# Nanobody designs against CutA

The target was the bacterial divalent-cation tolerance protein CutA.

Target sequence: MTPVIVLVTASSLDEARAIAQGVLEAKLAACANIVPGLESHYWWQGKLETAAEFLLLIKSSREQFDALSILVKQLHSYECPEIVALAPEAVEASYLKWWRDEVTSGS

Starting nanobody, numbered sequentially along the chain: DVQLVESGGGLVNPGGSLRLSCAASGRTISDYAVGWFRQAPGKEREFVVAIKRAGTIKDAVSLEGRFTISRDNAKNTVYLQINSLRPEDTAVYYCASNDSYRHFRVDVAEHYDYWGQGTLVTVSS

The predicted pose of the binder on its target:
């Protein structure tokens, strides 16, 4: 099991909560942090737009990324939600053990 | 020009089922998201269900899965299957489609660019 932190942005706190609950209930994540106060700047149809969003930090695995992405897309209202996996350089050993146990404990 | 035409509305008994159609012209409907919304008299327009371009479906949790969307690419048509009809489902039902995909929220009516004229569903009491 290779740990990854998956970044997902959401349009509201309620949506972020629904995504967090869904991925945890499916055993696709050990933890989901919700960070408010995100301000997103992006180009859309040649126009620079801004949006207030919420950032999810989802502790998951490389092996489960595809399943996680499918579930996040089902729960998300965005047509094309941001779902990006980052590999941690290091994880403290006792936390990593807990992380691995939670992500793989579906049986 | 892009046009969406809803059909299939009518008077139905409680507990019954109804299938609404949204026929599209001026675009290949499978290349875009399509959403169904409804508006009861005196109420705000409410999100029902949407199918994203890639086929992923988002539905309104409050409607308890009674509303199912499907797409028939050969007919360039999207369907809304309504099951276990209740009097509170009485509303004008609209289909809508968009030109955009980044940060487009399929459950926000203001994000849709094209709208049909609606079809009335009445559930008898």
């Amino acid at each position: 099991m290779t740990p990854v932190i998956v970044l997902v942005t959401a349009s509201s706190l309620d949506e972020a909560r629904a995504i967090a609950q869904g991925v945890l209930e499916a055993k696709l994540a050990a933890c989901a942090n919700i960070v408010p106060g995100l301000e997103s700047h992006y180009w859309w149809q040649g126009k620079l737009e801004t949006a207030a969003e919420f950032l999810l930090l989802i502790k998951s695995s490389r092996e489960q990324f595809d399943a996680l992405s499918i579930l996040v897309k089902q729960l998300h209202s965005y047509e094309c939600p941001e779902i990006v996996a980052l590999a941690p350089e290091a994880v403290e050993a006792s936390y990593l053990k807990w992380w691995r146990d939670e992500v793989t404990s579906g049986s | 020009d892009v046009q969406l035409v809803e059909s299939g509305g009518g008077l139905v008994n409680p507990g019954g089922s109804l299938r609404l159609s949204c026929a599209a012209s001026g675009r290949t409907i499978s290349d875009y998201a399509v959403g169904w919304f409804r508006q009861a008299p005196g109420k705000e327009r409410e999100f029902v269900v949407a199918i994203k371009r890639a086929g992923t479906i988002k539905d309104a949790v409050s409607l308890e899965g009674r509303f199912t969307i499907s797409r028939d690419n050969a007919k360039n048509t999207v369907y809304l299957q309504i099951n276990s009809l209740r009097p509170e489902d009485t509303a004008v039902y609209y289909c809508a489609s968009n030109d955009s995909y980044r940060h487009f929220r399929v459950d926000v009516a203001e994000h849709y660019d094209y709208w049909g004229q609606g079809t009335l569903v009445t559930v008898s009491s």

All structures and binding outcomes here were predicted by a model, and none was measured experimentally.

## 1. R53Y, S100Y, Y101D

In the starting binder, Arg53 made a backbone hydrogen bond to target Glu79, while Ser100 and Tyr101 rested against target Trp44. With all three mutated, the design ranked about the same, so the starting sequence remained the current lead.

Tyr53 kept the backbone bond, Tyr100 lay against target Glu79 and Cys80, and Asp101 hydrogen-bonded to Trp44. Binder Arg102 also paired with the backbone of Cys80, yet these additions brought no net gain.

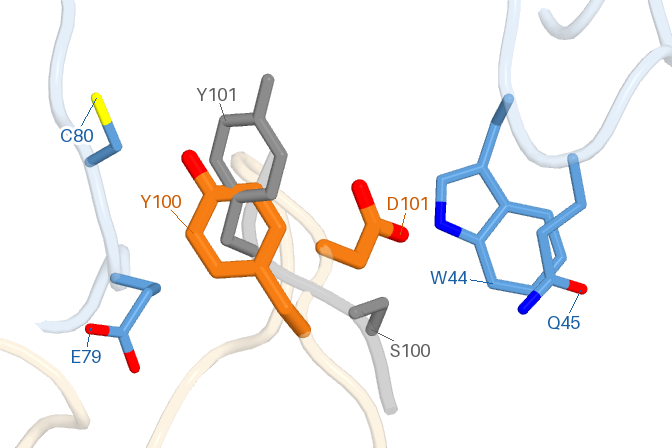
Y101D and S100Y near target Trp44, Glu79 and Cys80, with old side chains in gray, new ones in orange and target residues in blue. Each close-up shows one of several predicted models, with close polar atoms joined by dashes; only those that persist from model to model count as bonds in the text.

## 2. K58Y

Lys58, in the binder's CDR2, hydrogen-bonded to the backbone of target Leu75 and touched His76 and Ser77. With tyrosine in its place, the modelled interface improved, and this design became the current lead.

Tyr58 gave up the hydrogen bond but packed against all three residues. Its broad ring probably covered this surface better than a flexible, charged lysine. The gain came even though binder Arg105 lost its hydrogen bond to target Ser11.

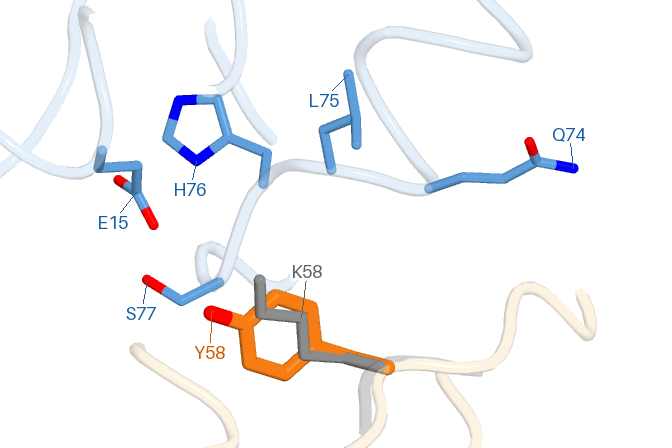
K58Y beside target Leu75, His76 and Ser77.

## 3. A54D, Y101R, H103N

In the current lead, Ala54 had no steady contact, Tyr101 lay against target Glu79 and Cys80, and His103 touched target Tyr42 and Tyr78 and hydrogen-bonded to Glu53. The triple mutant was more likely to bind, by the model, and was carried forward.

Asp54 formed a salt bridge with target Lys73, Arg101 rested on target Trp44, and Asn103 stayed against Tyr78. Binder Arg102 now reached Tyr42 and formed a salt bridge with Glu53. Better charge pairing may explain the gain, though no single mutation could be credited.

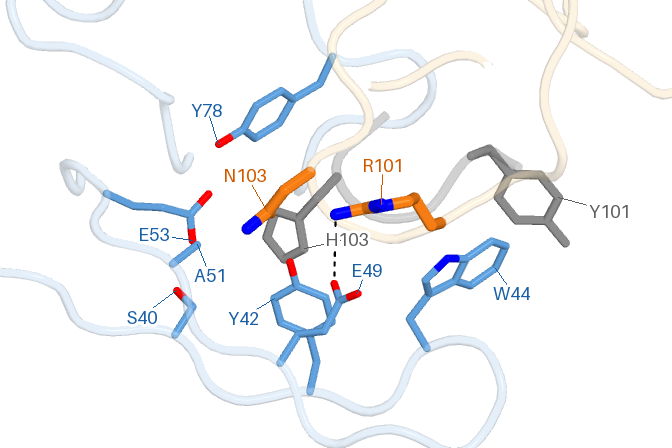
H103N and Y101R among target Tyr42, Trp44, Glu49, Glu53 and Tyr78.

## 4. N98G, E110S, D113P

Binder Asn98, Glu110 and Asp113 all sat in CDR3 without steady contact with CutA. The mutated design ranked higher and took over as the current lead.

The new residues did not engage the target either, so their contacts did not explain the result. Glycine permits unusual backbone angles and proline restricts them, which may have favored the bound loop shape. Removing two negative charges may also have suited a glutamate-rich site.

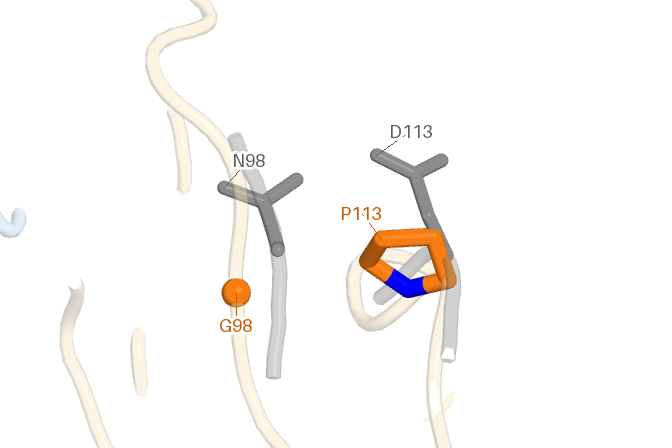
N98G and D113P, with no target residue close enough to draw.

## 5. T56S, F104I, D107S

Binder Thr56 packed against target Lys73 and Gln74, Phe104 lay on target Glu79 with their backbones hydrogen-bonded, and Asp107 grazed target Ser77. The modelled interface deteriorated sharply, and the mutations were dropped.

Ser56 made only faint contact, while Ile104 kept the backbone bond but leaned on target Trp44. Binder Ala33 lost contact with Glu79, and binder Arg102 lost target Tyr42 and a salt bridge to Glu82. Replacing the flat ring with a branched side chain may have unsettled the loop.

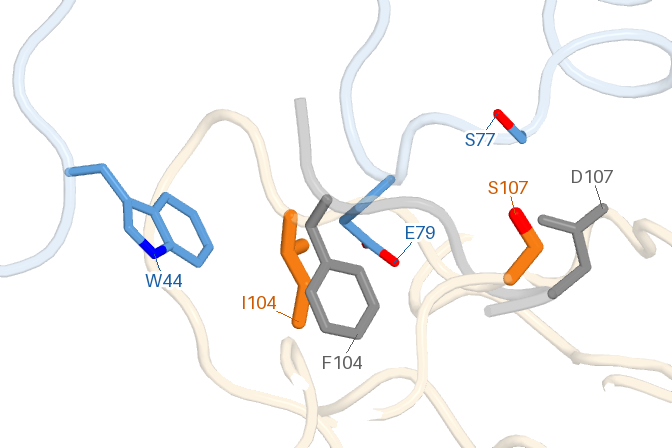
F104I and D107S near target Trp44, Ser77 and Glu79.

## 6. K52I, R101G, R105K

Binder Lys52 hydrogen-bonded to the backbone of target Lys73, His76 and Tyr78. Arg101 touched target Trp44 and paired with Glu49, while Arg105 hydrogen-bonded to target Ser77 and lay against Tyr78. This design ranked far below the current lead.

The model could not place it reliably. Isoleucine cannot donate lysine's side-chain hydrogen bonds and glycine has no side chain, so the binder plausibly lost anchors in both CDR2 and CDR3.

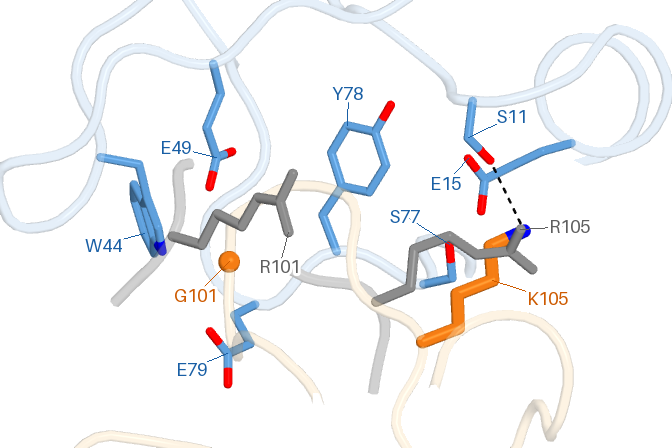
R105K and R101G with target Trp44, Glu49, Ser77 and Tyr78.

## 7. N103T, F104A, R105K

These consecutive binder residues held target Tyr42 and Tyr78 (Asn103), Glu79 (Phe104), and Ser77 and Tyr78 (Arg105). By the model, the mutant was far less likely to bind than the current lead.

No dependable binding arrangement emerged, leaving no new contacts to interpret. The original side chains may have helped hold CDR3 along the target's Ser77–Glu79 loop.

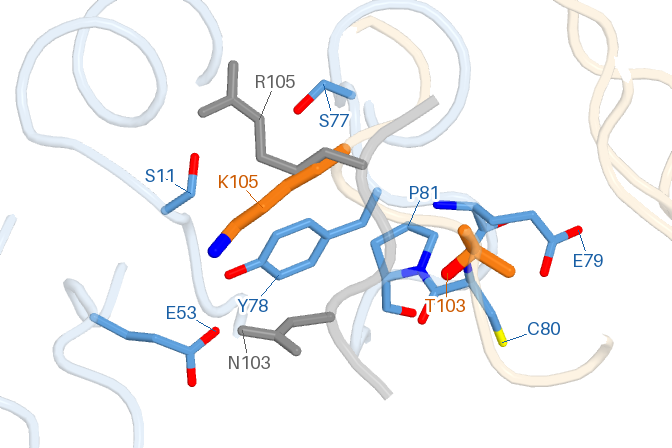
R105K and N103T, laid onto the earlier design's pose, near target Ser77, Tyr78 and Glu79.

## 8. F104I, R105Q, D107E

Binder Phe104 and Arg105 ran along target Ser77 to Glu79, with Asp107 just reaching Ser77. Mutating them produced a much lower-ranked design, which was not kept.

The binder sat differently. Ile104 moved to Ser77, Glu107 had no steady partner, and Gln105 bonded to the backbone of target Lys73, His76 and Tyr78, the site binder Lys52 used in the current lead. Backbone bonds to Glu79 and packing on target Trp44 were lost, which probably outweighed the new contacts.

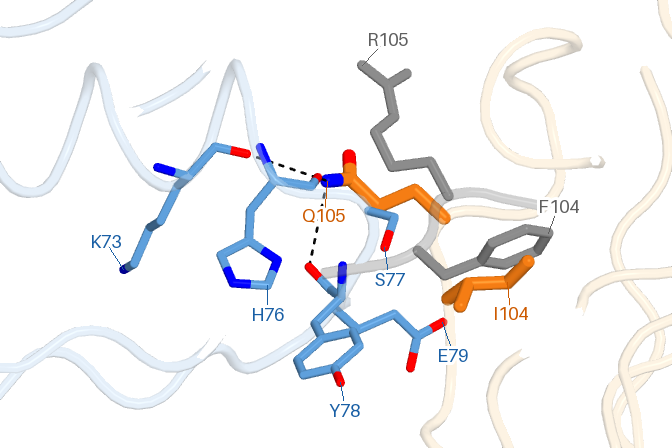
R105Q and F104I near target Lys73 and His76 to Glu79, with the old binder laid onto the new pose.

## 9. Y58L, S100T, F104R

Binder Tyr58 covered target Leu75 to Ser77, Ser100 brushed target Trp44, and Phe104 lay on target Glu79. Predicted binding became far less likely, and the current lead stayed.

The model found no convincing placement for this design. Losing aromatic rings from both CDR2 and CDR3 was a plausible cause, though S100T could have contributed.

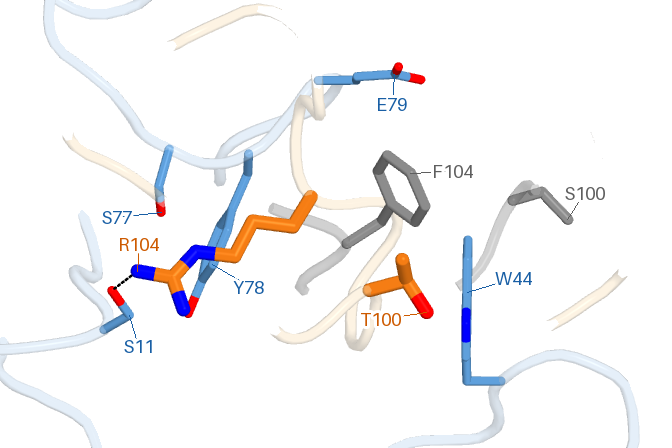
F104R and S100T near target Trp44, Tyr78 and Glu79.

## 10. A33S, Y58K, R101Y

Ala33, in the binder's CDR1, touched target Glu79. The other mutations restored starting residues in place of Tyr58, on target Leu75 to Ser77, and Arg101, on target Trp44 and Glu49. The design ranked far lower and was set aside.

Ser33 scarcely reached Glu79, Lys58 regained its bond to the Leu75 backbone, and Tyr101 kept Trp44 without the Glu49 salt bridge. Undoing K58Y probably accounted for part of the drop.

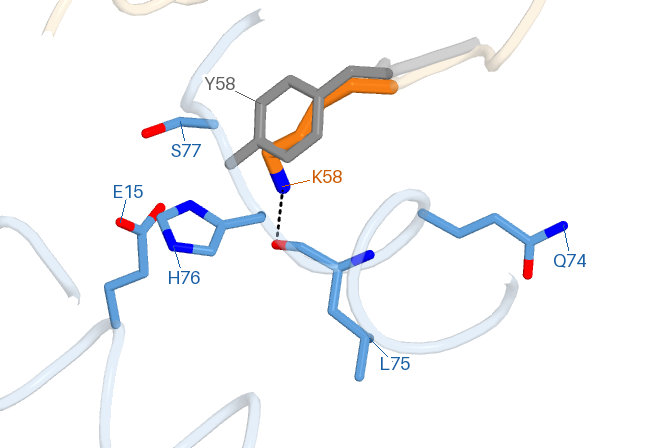
Y58K beside target Leu75, His76 and Ser77.

## 11. A33E, Y58V, S100W

Binder Ala33 sat against target Glu79, Tyr58 spanned target Leu75 to Ser77, and Ser100 lightly touched target Trp44. Compared with the current lead, the mutant was much less likely to bind, by the model.

Its position on CutA was too uncertain to assign contacts. Glu33 may have repelled Glu79, valine offered less surface than tyrosine, and tryptophan may have crowded CDR3.

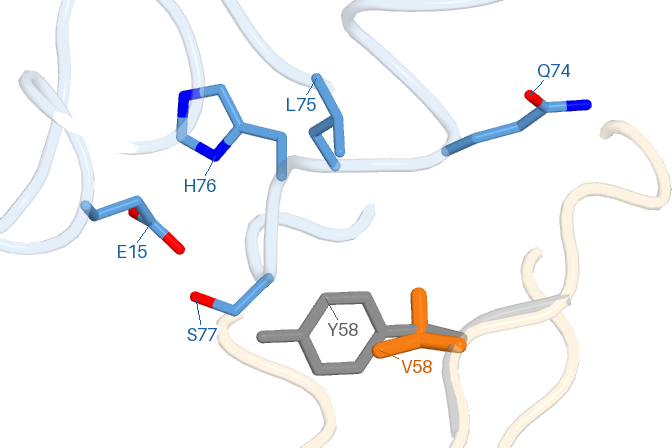
Y58V, laid onto the earlier design's pose, near target Leu75, His76 and Ser77.

## 12. S100G, N103G, D107N

Binder Ser100 and Asp107 only skimmed target Trp44 and Ser77, respectively, whereas Asn103 hydrogen-bonded to target Tyr42 and rested on Tyr78. The ranking was essentially unchanged, and the current lead was retained.

Gly100, Gly103 and Asn107 all made marginal contact. Binder Arg105 regained its bond to target Ser11, while Val106 stopped packing against Ser77. The three original side chains seemed dispensable, unless gains and losses had cancelled.

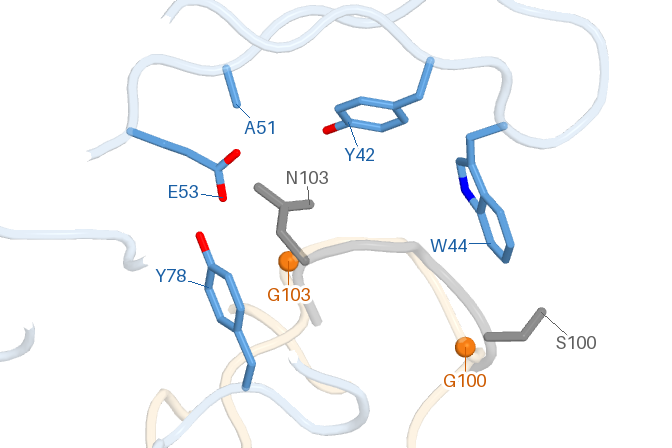
N103G and S100G near target Tyr42, Trp44 and Tyr78.

## 13. D54Q, Y58L, R101F

Binder Asp54 and Arg101 formed salt bridges with target Lys73 and Glu49, respectively, and Tyr58 lay across target Leu75 to Ser77. The modelled interface deteriorated greatly relative to the current lead.

Gln54 had no steady contact, Leu58 reached only Ser77, and Phe101 touched target Trp44 without pairing with Glu49. Lost charge pairing and reduced coverage at position 58 were the likely reasons.

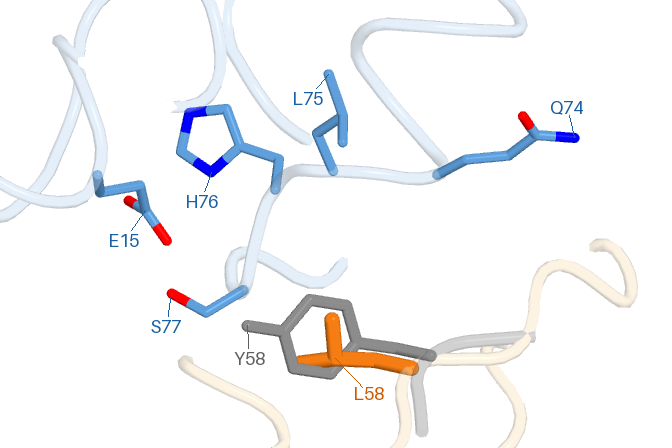
Y58L beside target Leu75, His76 and Ser77.

## 14. G55R, S100G, N103G

Binder Gly55 had no steady contact, Ser100 grazed target Trp44, and Asn103 engaged target Tyr42 and Tyr78. This combination ranked lower than the current lead.

Arg55 found no partner, and the glycines made only faint contact, as in design 12. The contacts at these positions did not explain the difference, but the comparison pointed to G55R, perhaps straining the CDR2 turn, or to the absence of D107N.

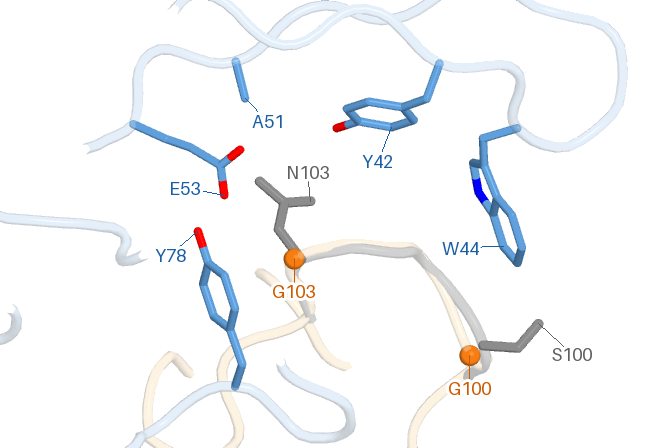
N103G and S100G with target Tyr42, Trp44, Glu53 and Tyr78.

## 15. A33L, Y58W, R102K

Binder Ala33 touched target Glu79, Tyr58 covered target Leu75 to Ser77, and Arg102 lay on target Tyr42 while pairing with Glu53 and Glu82. The model rated the mutant far less likely to bind, so it was not carried forward.

Each new residue kept its predecessor's partners. However, binder Arg105 lost its hydrogen bond to Ser77, and Asn103 switched its bond from Tyr42 to Glu53. Altered side-chain shapes may have shifted the fit, but the contacts did not fully explain so large a drop.

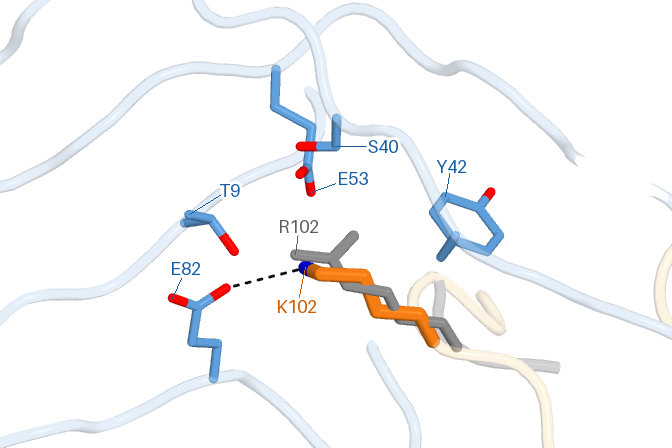
R102K among target Tyr42, Glu53 and Glu82.

## 16. Y58K, S100A, R101Y

Binder Tyr58 rested on target Leu75 to Ser77, Ser100 brushed target Trp44, and Arg101 engaged both Trp44 and Glu49. The modelled interface deteriorated, leaving the current lead in place.

Ala100 stayed marginal, while Lys58 and Tyr101 behaved as in design 10. Both designs lost the ring at 58 and the Glu49 salt bridge, a likely shared cause. The steeper fall in design 10 may have reflected A33S.

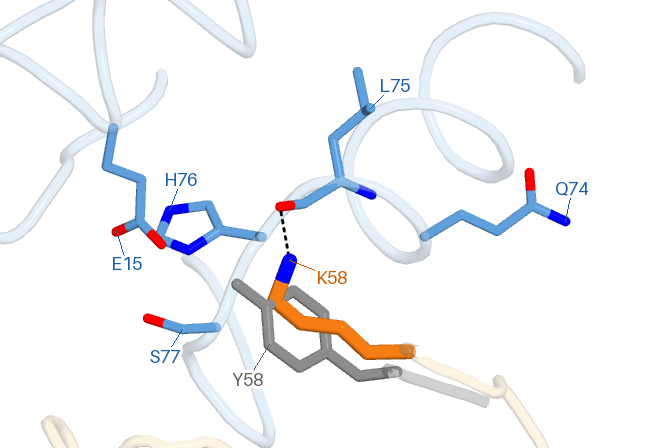
Y58K near target Gln74, Leu75, His76 and Ser77.

## 17. D54N, T56V, F104L

Binder Asp54 paired with target Lys73, Thr56 touched Lys73 and Gln74, and Phe104 lay along target Glu79. Despite the similar shapes of the replacements, the design ranked far below the current lead.

Val56 and Leu104 preserved the old contacts, but neutral Asn54 hardly reached Lys73. Binder Tyr58 also lost target Leu75, and Asn103 moved its hydrogen bond from target Tyr42 to Glu53. The missing salt bridge was a plausible contributor, though it was not tested alone.

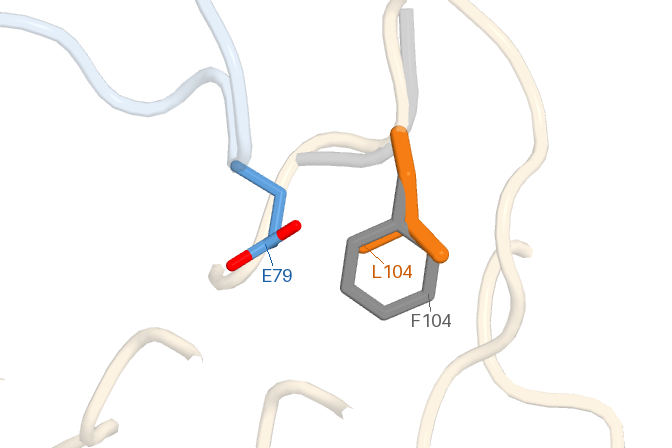
F104L beside target Glu79.

## What the predictions favor against CutA

Design 4 was the best overall. It carried A54D, K58Y, N98G, Y101R, H103N, E110S and D113P, ranked far above the start and had a confidently predicted interface.

Final sequence: DVQLVESGGGLVNPGGSLRLSCAASGRTISDYAVGWFRQAPGKEREFVVAIKRDGTIYDAVSLEGRFTISRDNAKNTVYLQINSLRPEDTAVYYCASGDSRRNFRVDVASHYPYWGQGTLVTVSS

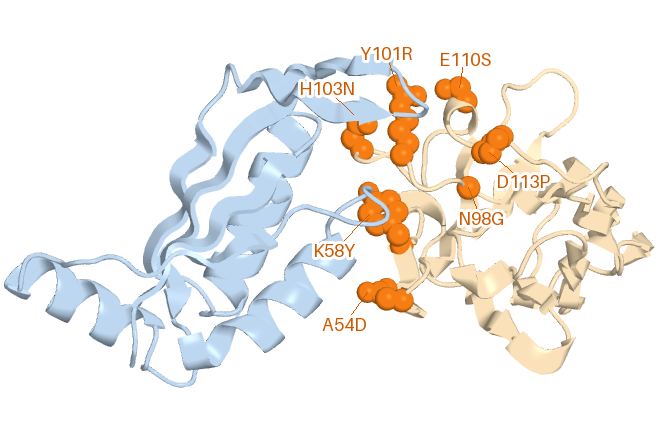
The final complex, with the target in pale blue, the binder in pale orange and side chains that differ from the start as orange spheres.

The predictions favored a binder that held target Lys73 to Glu79 with both CDR2 and CDR3. In CDR2, this meant a lysine at 52 to hydrogen-bond to the target backbone, an acidic residue at 54 facing Lys73, and tyrosine at 58 across Leu75 to Ser77. Only K58Y was tested alone, so the other preferences were inferred from combined mutations.

In CDR3, Phe104 and Val106 paired with the backbone of target Glu79 and Ser77, and Arg105 lay against Ser77 and Tyr78. Arginines at binder positions 101 and 102 suited the target's mix of aromatic and acidic residues, the first meeting Trp44 and Glu49 and the second Tyr42, Glu53 and Glu82. Away from the interface, binder Gly98, Ser110 and Pro113 were favored as a group, while positions 100, 103 and 107 tolerated a joint change to small or neutral residues.

The model disfavored every design that replaced binder Ala33, Lys52, Tyr58, Phe104 or Arg105, or that removed the charge of Asp54 or Arg101. Even chemically similar replacements appeared in much lower-ranked designs, so keeping the same contact partners was not enough to preserve predicted binding.